Fitting a helical minibinder to a sugar transporter protein

A protein surface that mixes exposed hydrocarbon with polar and charged groups poses a double problem: a binder must cover the nonpolar parts closely, yet repay each polar group that it deprives of water. The target here, a sugar ABC transporter substrate-binding protein from Amycolatopsis, or possibly one domain of it, presents such a surface, built mostly from helices. All structures and binding effects described here are computed, with none measured.

The target sequence is: MLQAQGPTFLPLTADAAARIGASTVLSRAAEADETANACWTSLLAGCSSAARWGLDTRLRRLSEATSVYVGTRWWFSEGSAHRRRVANAQTCIEEAVTEGDGQEFAKAFMGYDHAMACAVVAAGQGHDRHRRS

The starting minibinder, of 63 residues, is: SKKERLERVLKIIESLEKEIEELENEEFEDEDDLSEYKEIYIEFFKNQLKEAKEEAEKILAEL

Predicted starting complex, target first:
Amino acid sequence: MLQAQGPTFLPLTADAAARIGASTVLSRAAEADETANACWTSLLAGCSSAARWGLDTRLRRLSEATSVYVGTRWWFSEGSAHRRRVANAQTCIEEAVTEGDGQEFAKAFMGYDHAMACAVVAAGQGHDRHRRS
Amino acid sequence: SKKERLERVLKIIESLEKEIEELENEEFEDEDDLSEYKEIYIEFFKNQLKEAKEEAEKILAEL
């Protein structure tokens, strides 16, 4: 079932999750993306508050799903650099929302998408190698 | 104010146009895993640019 929503704020994360079969991560990325689009529309309109509320929750759920998929041990060991990059990027998004800064919001989300996609790919490669051995 | 909103949206438009130009002209040397997604990011920013231009048109109609 395809919805014609157009390109999203989390295209790399969604693609990475789909390729490795991380369906919960993919679902959470889609939810975060919908909220990111709503936040973007609000920022363009000069509104600063309601979409932010939902976005925080969606990003947290995405990070939680990712930590479950990759495994807590990996997330805090071999993957810790990825975890920190994702957390830093989320902080940048939250600052952009707080400041009502739409141009910073779009740029920060690209950075978040890149960091999260890298984490998903790195974890998936480890799973594939283990299974193939 | 509507004038302030318009100025904000016009700055967003300019920033998005700059991001698209940088992506179109930049060559990814050592980020091979994500270099294939250059077109996805270009399309992402183009869609956001379209939304920003539509918002600017709405504001102009209200002035």
């Amino acid at each position: 079932m395809l919805q014609a929503q157009g390109p999203t704020f989390l295209p790399l994360t969604a693609d990475a999750a789909a390729r490795i079969g991380a369906s919960t991560v993919l679902s959470r990325a889609a939810e975060a993306d919908e909220t990111a689009n709503a936040c973007w529309t609000s920022l363009l309109a000069g509104c600063s508050s309601a979409a932010r509320w939902g976005l925080d929750t969606r990003l947290r759920r995405l990070s939680e799903a990712t930590s479950v998929y990759v495994g807590t041990r990996w997330w805090f060991s071999e993957g810790s650099a990825h975890r920190r990059r994702v957390a830093n990027a989320q902080t940048c998004i939250e600052e952009a929302v707080t400041e009502g800064d739409g141009q910073e919001f779009a740029k920060a989300f690209m950075g978040y998408d890149h960091a999260m996609a890298c984490a998903v790919v790195a974890a998936g490669q480890g799973h594939d190698r283990h299974r193939r051995s | 104010s509507k004038k302030e909103r318009l100025e904000r949206v016009l700055k967003i438009i300019e920033s998005l146009e700059k991001e698209i130009e940088e992506l179109e002209n930049e060559e990814f040397e050592d980020e091979d895993d994500l270099s294939e997604y250059k077109e996805i990011y270009i399309e992402f920013f183009k869609n956001q640019l379209k939304e920003a231009k539509e918002e600017a048109e709405k504001i102009l109609a209200e002035l």

Each variant carries replacements in the binder and is compared with the parent, the best design so far. The starting design has no reliably predicted position on the target, so its residues have no assignable contacts.

The first variant combines I12F in the binder's first helix with N47S in its second. It is predicted to bind worse. Its placement also remains uncertain, so no contact explains the loss.

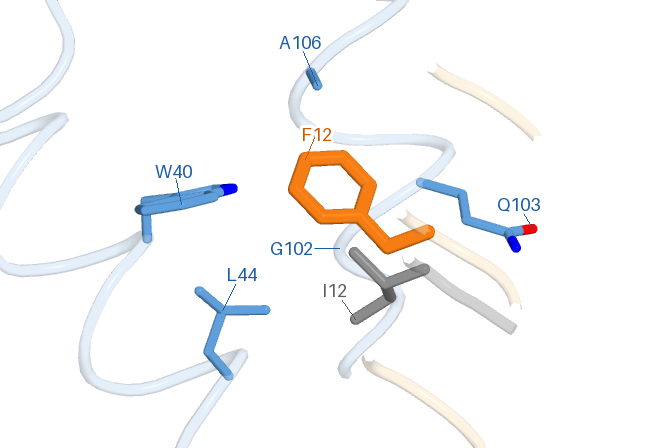
I12F near target Trp40, Leu44 and Gly102, with the old side chain gray, the new one orange and target residues blue. Throughout, dashed lines are the polar contacts of just the one model drawn; only those that persist from model to model count as bonds in the text.

A52Y exchanges a methyl group in the second helix for a large phenolic side chain. The result is a poorer predicted binder, again without a dependable pose. The added bulk may be hard to accommodate.

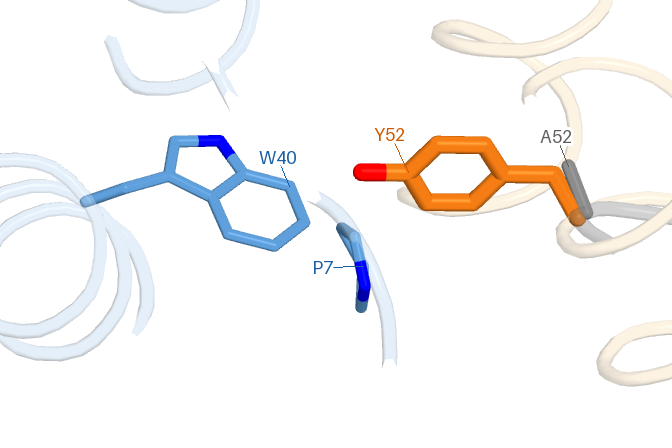
A52Y near target Pro7 and Trp40, with the old binder laid onto the new pose.

R8Q and V9P in the first helix come with Y41W in the second. This variant is predicted to bind worse and finds no settled position. Proline tends to break helices, but its effect cannot be separated from the others.

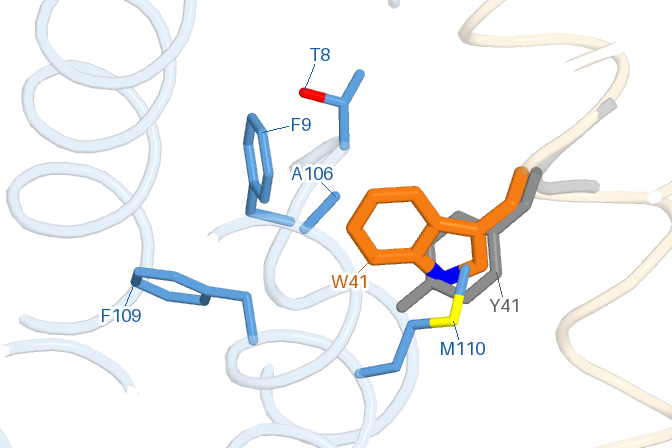
Y41W near target Phe9, Phe109 and Met110, with the old binder overlaid on the new pose.

Y37W enlarges an aromatic residue in the second helix. Predicted binding is about the same, and the parent is retained. The tryptophan can be placed against target Leu12 and Ala117, though these contacts bring no clear advantage.

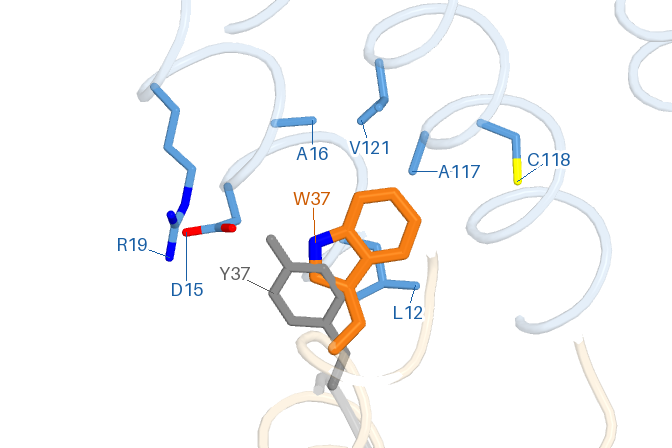
Y37W with target Leu12, Ala117 and their neighbours.

R5Y in the first helix, D33T in the connecting loop and Q48A in the second helix together remove two charges and an amide. They give a poorer predicted binder, whose placement is too uncertain to suggest why.

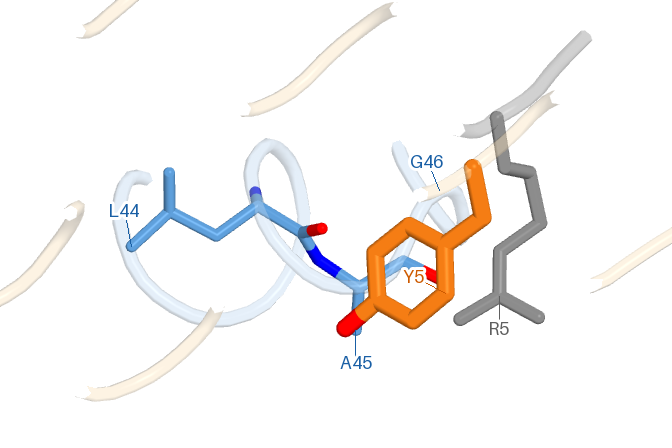
R5Y near target Leu44, Ala45 and Gly46.

R8P in the first helix is paired with Y37H in the second. The variant is predicted to bind about as well as the parent and is not kept. Binder His37 meets target Leu12, while Pro8 has no consistent partner. Reaching Leu12 is apparently insufficient by itself.

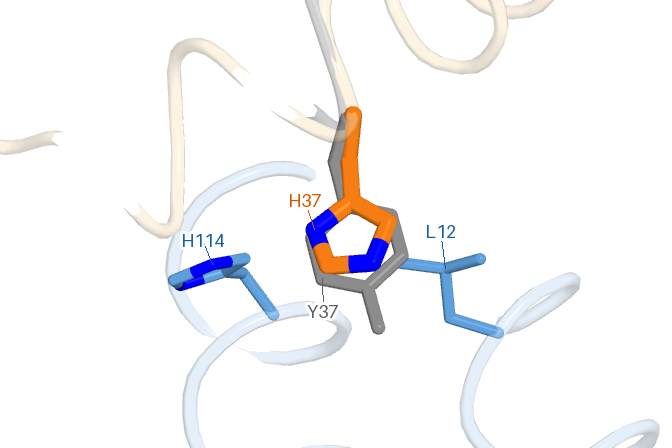
Y37H near target Leu12 and His114, with the old binder superimposed on the new pose.

Q48E turns a second-helix amide into a carboxylate of similar shape. The variant is predicted to bind worse. The charge may be unwelcome, although there is no trustworthy pose to show this.

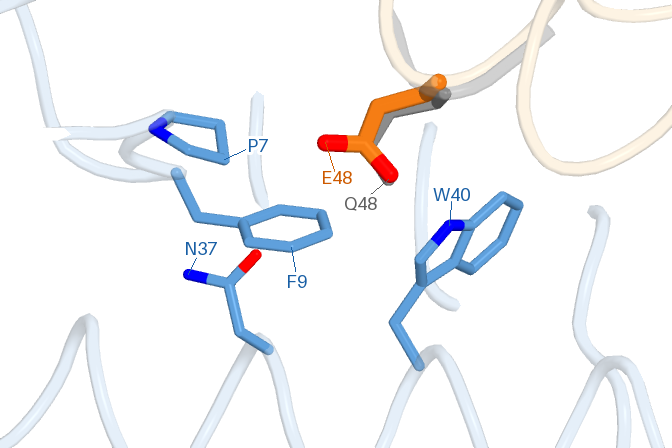
Q48E among target Pro7, Phe9, Asn37 and Trp40.

L16R puts a charge in the first helix, while L34M keeps a loop position nonpolar. The pair makes a poorer predicted binder, with no defined interface to reveal which replacement is responsible.

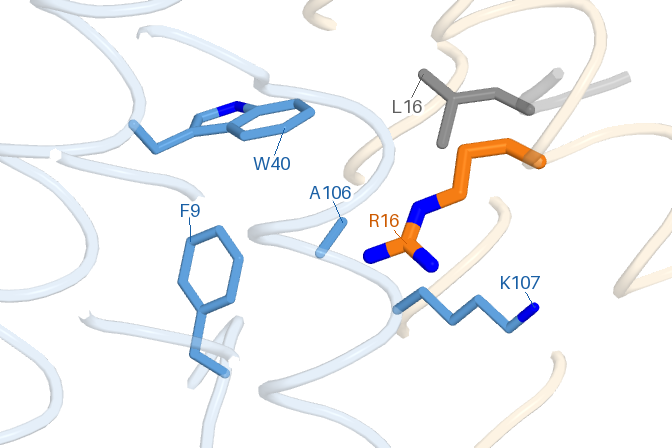
L16R near target Phe9, Trp40, Ala106 and Lys107.

E43L makes an acidic position in the second helix hydrophobic. Predicted binding is essentially unchanged, so the parent stays. The leucine forms no lasting contact with the target, which probably explains the indifference.

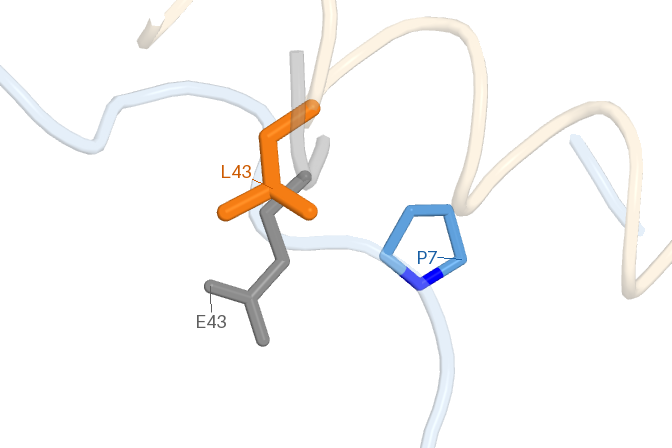
E43L shown with target Pro7.

Y37T exchanges the ring at binder position 37 for a short, branched side chain. This variant is predicted to bind far better and becomes the parent, now with a well-defined pose. Its Thr37 rests on target Leu12. Tryptophan and histidine reach that leucine too, so the likely advantage is size: threonine may let the surrounding surfaces close together where a ring does not.

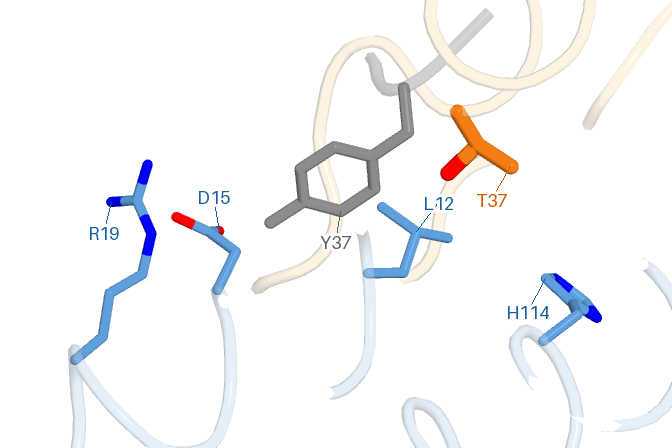
Y37T beside target Leu12, Asp15, Arg19 and His114.

E19A, D32N and F44R are made on this parent. Binder Glu19 and Asp32 only graze target Lys107 and Gln125, respectively, whereas Phe44 lies against target Thr8, Phe9 and Ala106. The variant is a far poorer predicted binder. Ala19 and Asn32 have no steady partners, and Arg44 merely brushes target Pro7 and Thr8. The binder shifts, and its loop loses contacts with target Cys118 and Val121. Putting a charge in place of a packed ring is a plausible cause, though not an isolated one.

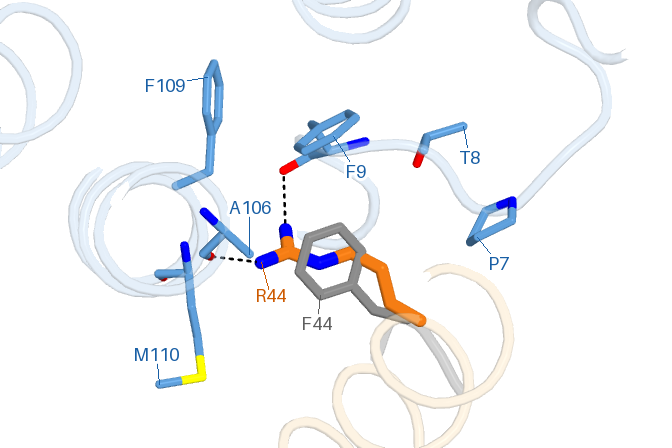
F44R near target Pro7, Thr8, Phe9 and Ala106.

D32L alters the loop aspartate at the edge of target Gln125, and E55D shortens a second-helix glutamate that rests on target Leu44. The variant is predicted to bind far worse. Binder Leu32 reaches target Leu12, Ala117, Cys118 and Val121, and binder Arg5 gains target Ala45. However, Asp55 scarcely reaches Leu44, and binder Asp33, Leu34 and Glu51 lose their packing on target Val121, Cys118 and Pro7, respectively. The new leucine may win its contacts by displacing its loop neighbours.

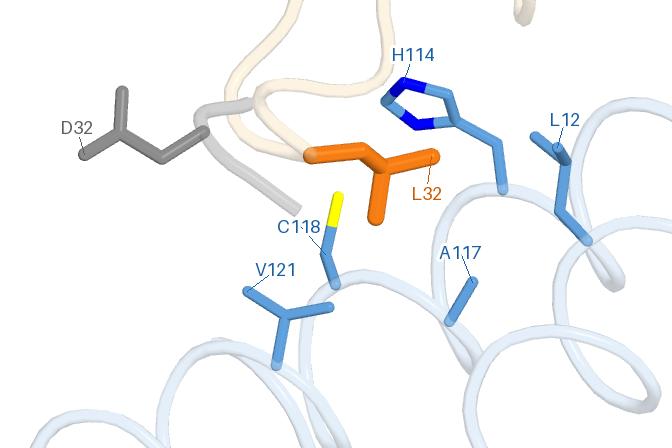
D32L near target Leu12, Ala117, Cys118 and Val121, with the old binder laid onto the new pose.

D32E lengthens the same aspartate, and E51R reverses the charge of a second-helix residue that touches target Pro7 and hydrogen-bonds to Trp40. This is a better predicted binder, and both replacements are carried forward. Glu32 now packs against target Gln125, while Arg51 lies on target Trp40 and hydrogen-bonds to Asn37 and Thr41. Binder Ile12 gains target Trp40 and Gly102, as binder Asn47 and Gln48 leave Pro7. Longer reach may help at either replaced position.

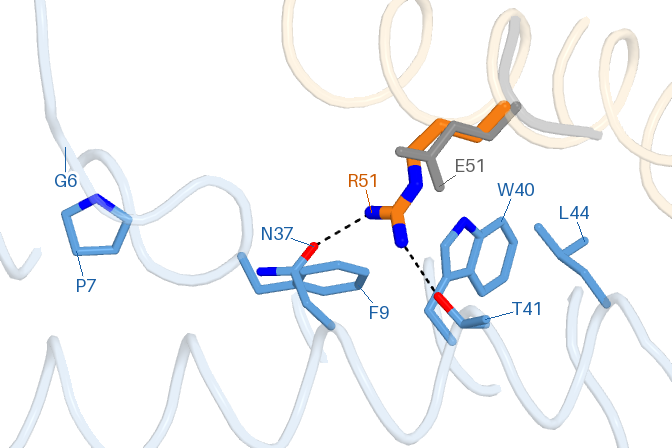
E51R with target Pro7, Asn37, Trp40 and Thr41.

F28Y and S35Y alter loop residues in marginal contact with target His114 and Leu12, respectively. The variant is predicted to bind far worse. Neither tyrosine holds a target contact, binder Glu31 and Glu32 lose their packing on target Cys118 and Gln125, and the backbone of binder Asp33 loses its hydrogen bond to target Arg19. The larger side chains may distort the loop.

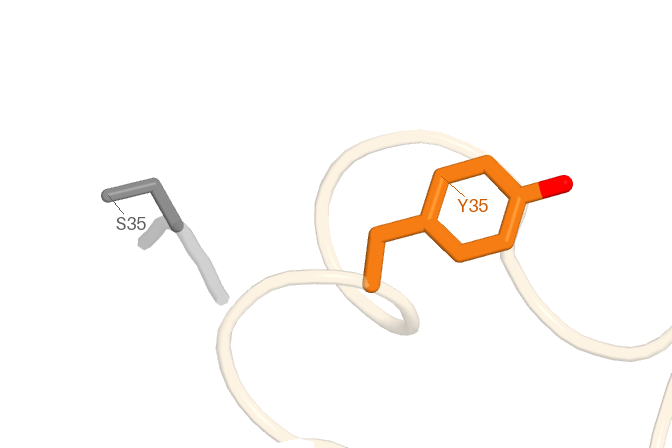
S35Y with the old binder overlaid on the new pose and no target residue near enough to draw.

L16K replaces a first-helix leucine lying on target Trp40, and F44Y adds a hydroxyl to the ring against target Thr8, Phe9 and Ala106. The result is a far poorer predicted binder that can no longer be placed reliably. Both replacements bring polar groups to largely nonpolar contacts, and the cost of burying either could account for the loss.

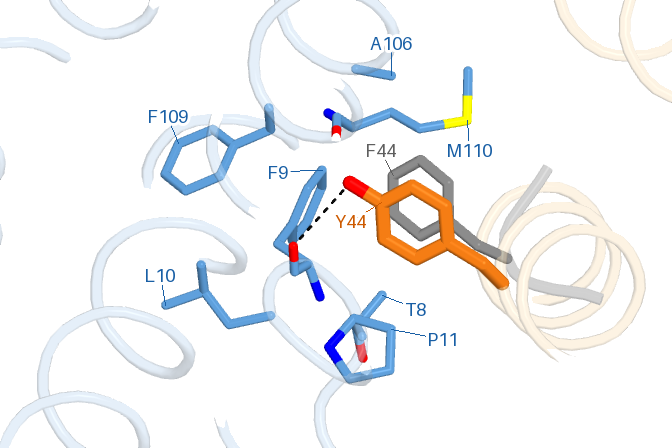
F44Y among target Thr8, Phe9, Ala106 and Met110.

S15G, Q48L and E55Q come together. In the parent, Ser15 hydrogen-bonds to target Gln103, Gln48 lies against target Phe9 and Trp40 with a hydrogen bond to the latter, and Glu55 rests on target Leu44. The variant is predicted to bind better and becomes the parent. Leu48 touches both aromatic residues and adds target Ala106, while Gln55 keeps Leu44. Gly15 hardly reaches Gln103, but binder Glu19 now hydrogen-bonds to it. Leucine plausibly suits its aromatic neighbours better than an amide does, although the gain belongs to the whole set.

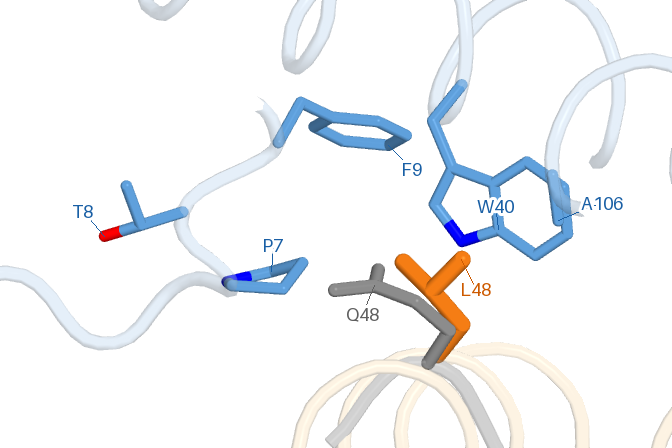
Q48L beside target Phe9, Trp40 and Ala106.

R5K conserves the charge of a first-helix residue that just brushes target Ala45. Predicted binding is about the same, and the parent stands. Lysine makes the same faint contact, as might be expected at the rim of an interface.

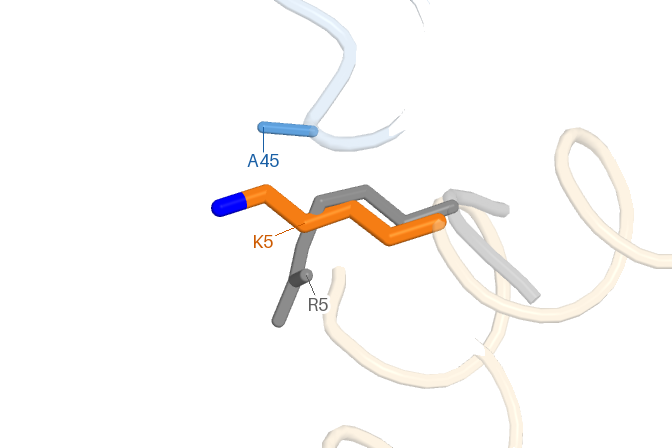
R5K near target Ala45.

I12D, E19S and D33P replace three contacting residues. Ile12 sits against target Trp40, Leu44 and Gly102, and Glu19 meets target Gln103 and Lys107. Asp33 touches target Val121 and hydrogen-bonds to target Gln125 and, through its backbone, Arg19. The variant is a comparable predicted binder and is not adopted. Asp12 hydrogen-bonds to the Gly102 backbone but approaches the like charge of target Asp101, Ser19 keeps the bond to Gln103, and Pro33 meets target Leu12, Ala117 and Cys118. Binder Glu32, Leu34 and Ile40 gain contacts with target His114, Asp15 and Leu12, respectively, while binder Glu31 and Leu34 lose packing around Cys118. These gains and losses may cancel.

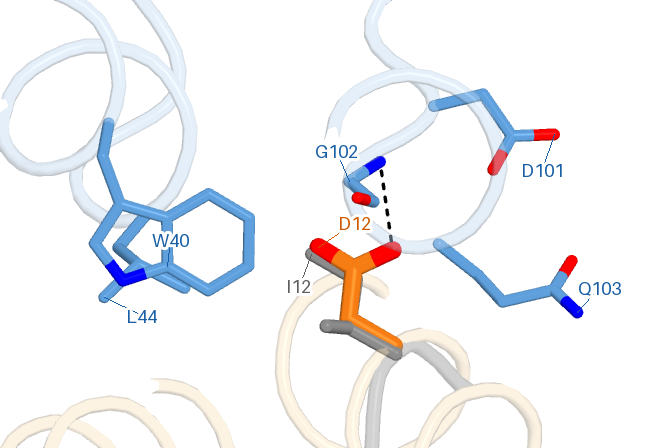
I12D, made alongside E19S and D33P, near target Trp40, Asp101 and Gly102.

I12D alone replaces the isoleucine on target Trp40, Leu44 and Gly102. The variant is predicted to bind about equally well, and the parent is kept. The aspartate again touches Gly102 and bonds to its backbone, which may offset the lost nonpolar packing and the nearness of target Asp101.

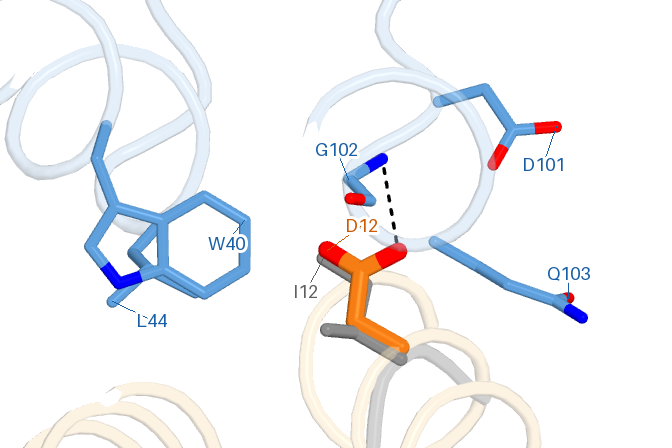
I12D alone, near target Trp40, Leu44, Asp101 and Gly102.

The best design carries S15G, D32E, Y37T, Q48L, E51R and E55Q. It is predicted to bind far better than the start, with a confidently modelled interface.

Its sequence is: SKKERLERVLKIIEGLEKEIEELENEEFEDEEDLSETKEIYIEFFKNLLKRAKEQAEKILAEL

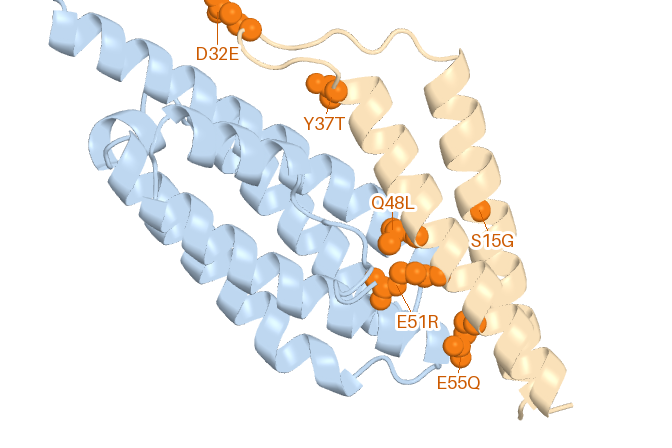
The whole final complex, with the target pale blue, the binder pale orange and side chains that differ from the start as orange spheres.

The predictions favor, most clearly, a small side chain such as threonine at binder position 37, against target Leu12. They also favor a nonpolar centre, in which binder Leu16, Phe44, Phe45 and Leu48 together cover target Phe9, Trp40, Ala106 and Met110. Binder Tyr41 extends this packing to target Leu12 and hydrogen-bonds to target Asp113 and the His114 backbone. Long polar side chains suit the margins, with binder Arg51 at target Asn37 and Trp40, Glu19 at target Gln103, and Gln55 at target Leu44. Binder position 12 tolerates either isoleucine or aspartate.

The favored loop keeps binder Glu31, Asp33 and Leu34 along target Ala117, Cys118 and Val121, with a backbone bond to target Arg19. The changes to avoid, inferred mostly from combined replacements, are charged or polar groups at binder positions 16 and 44, a carboxylate at 48, and bulky loop residues that disturb their neighbours' contacts.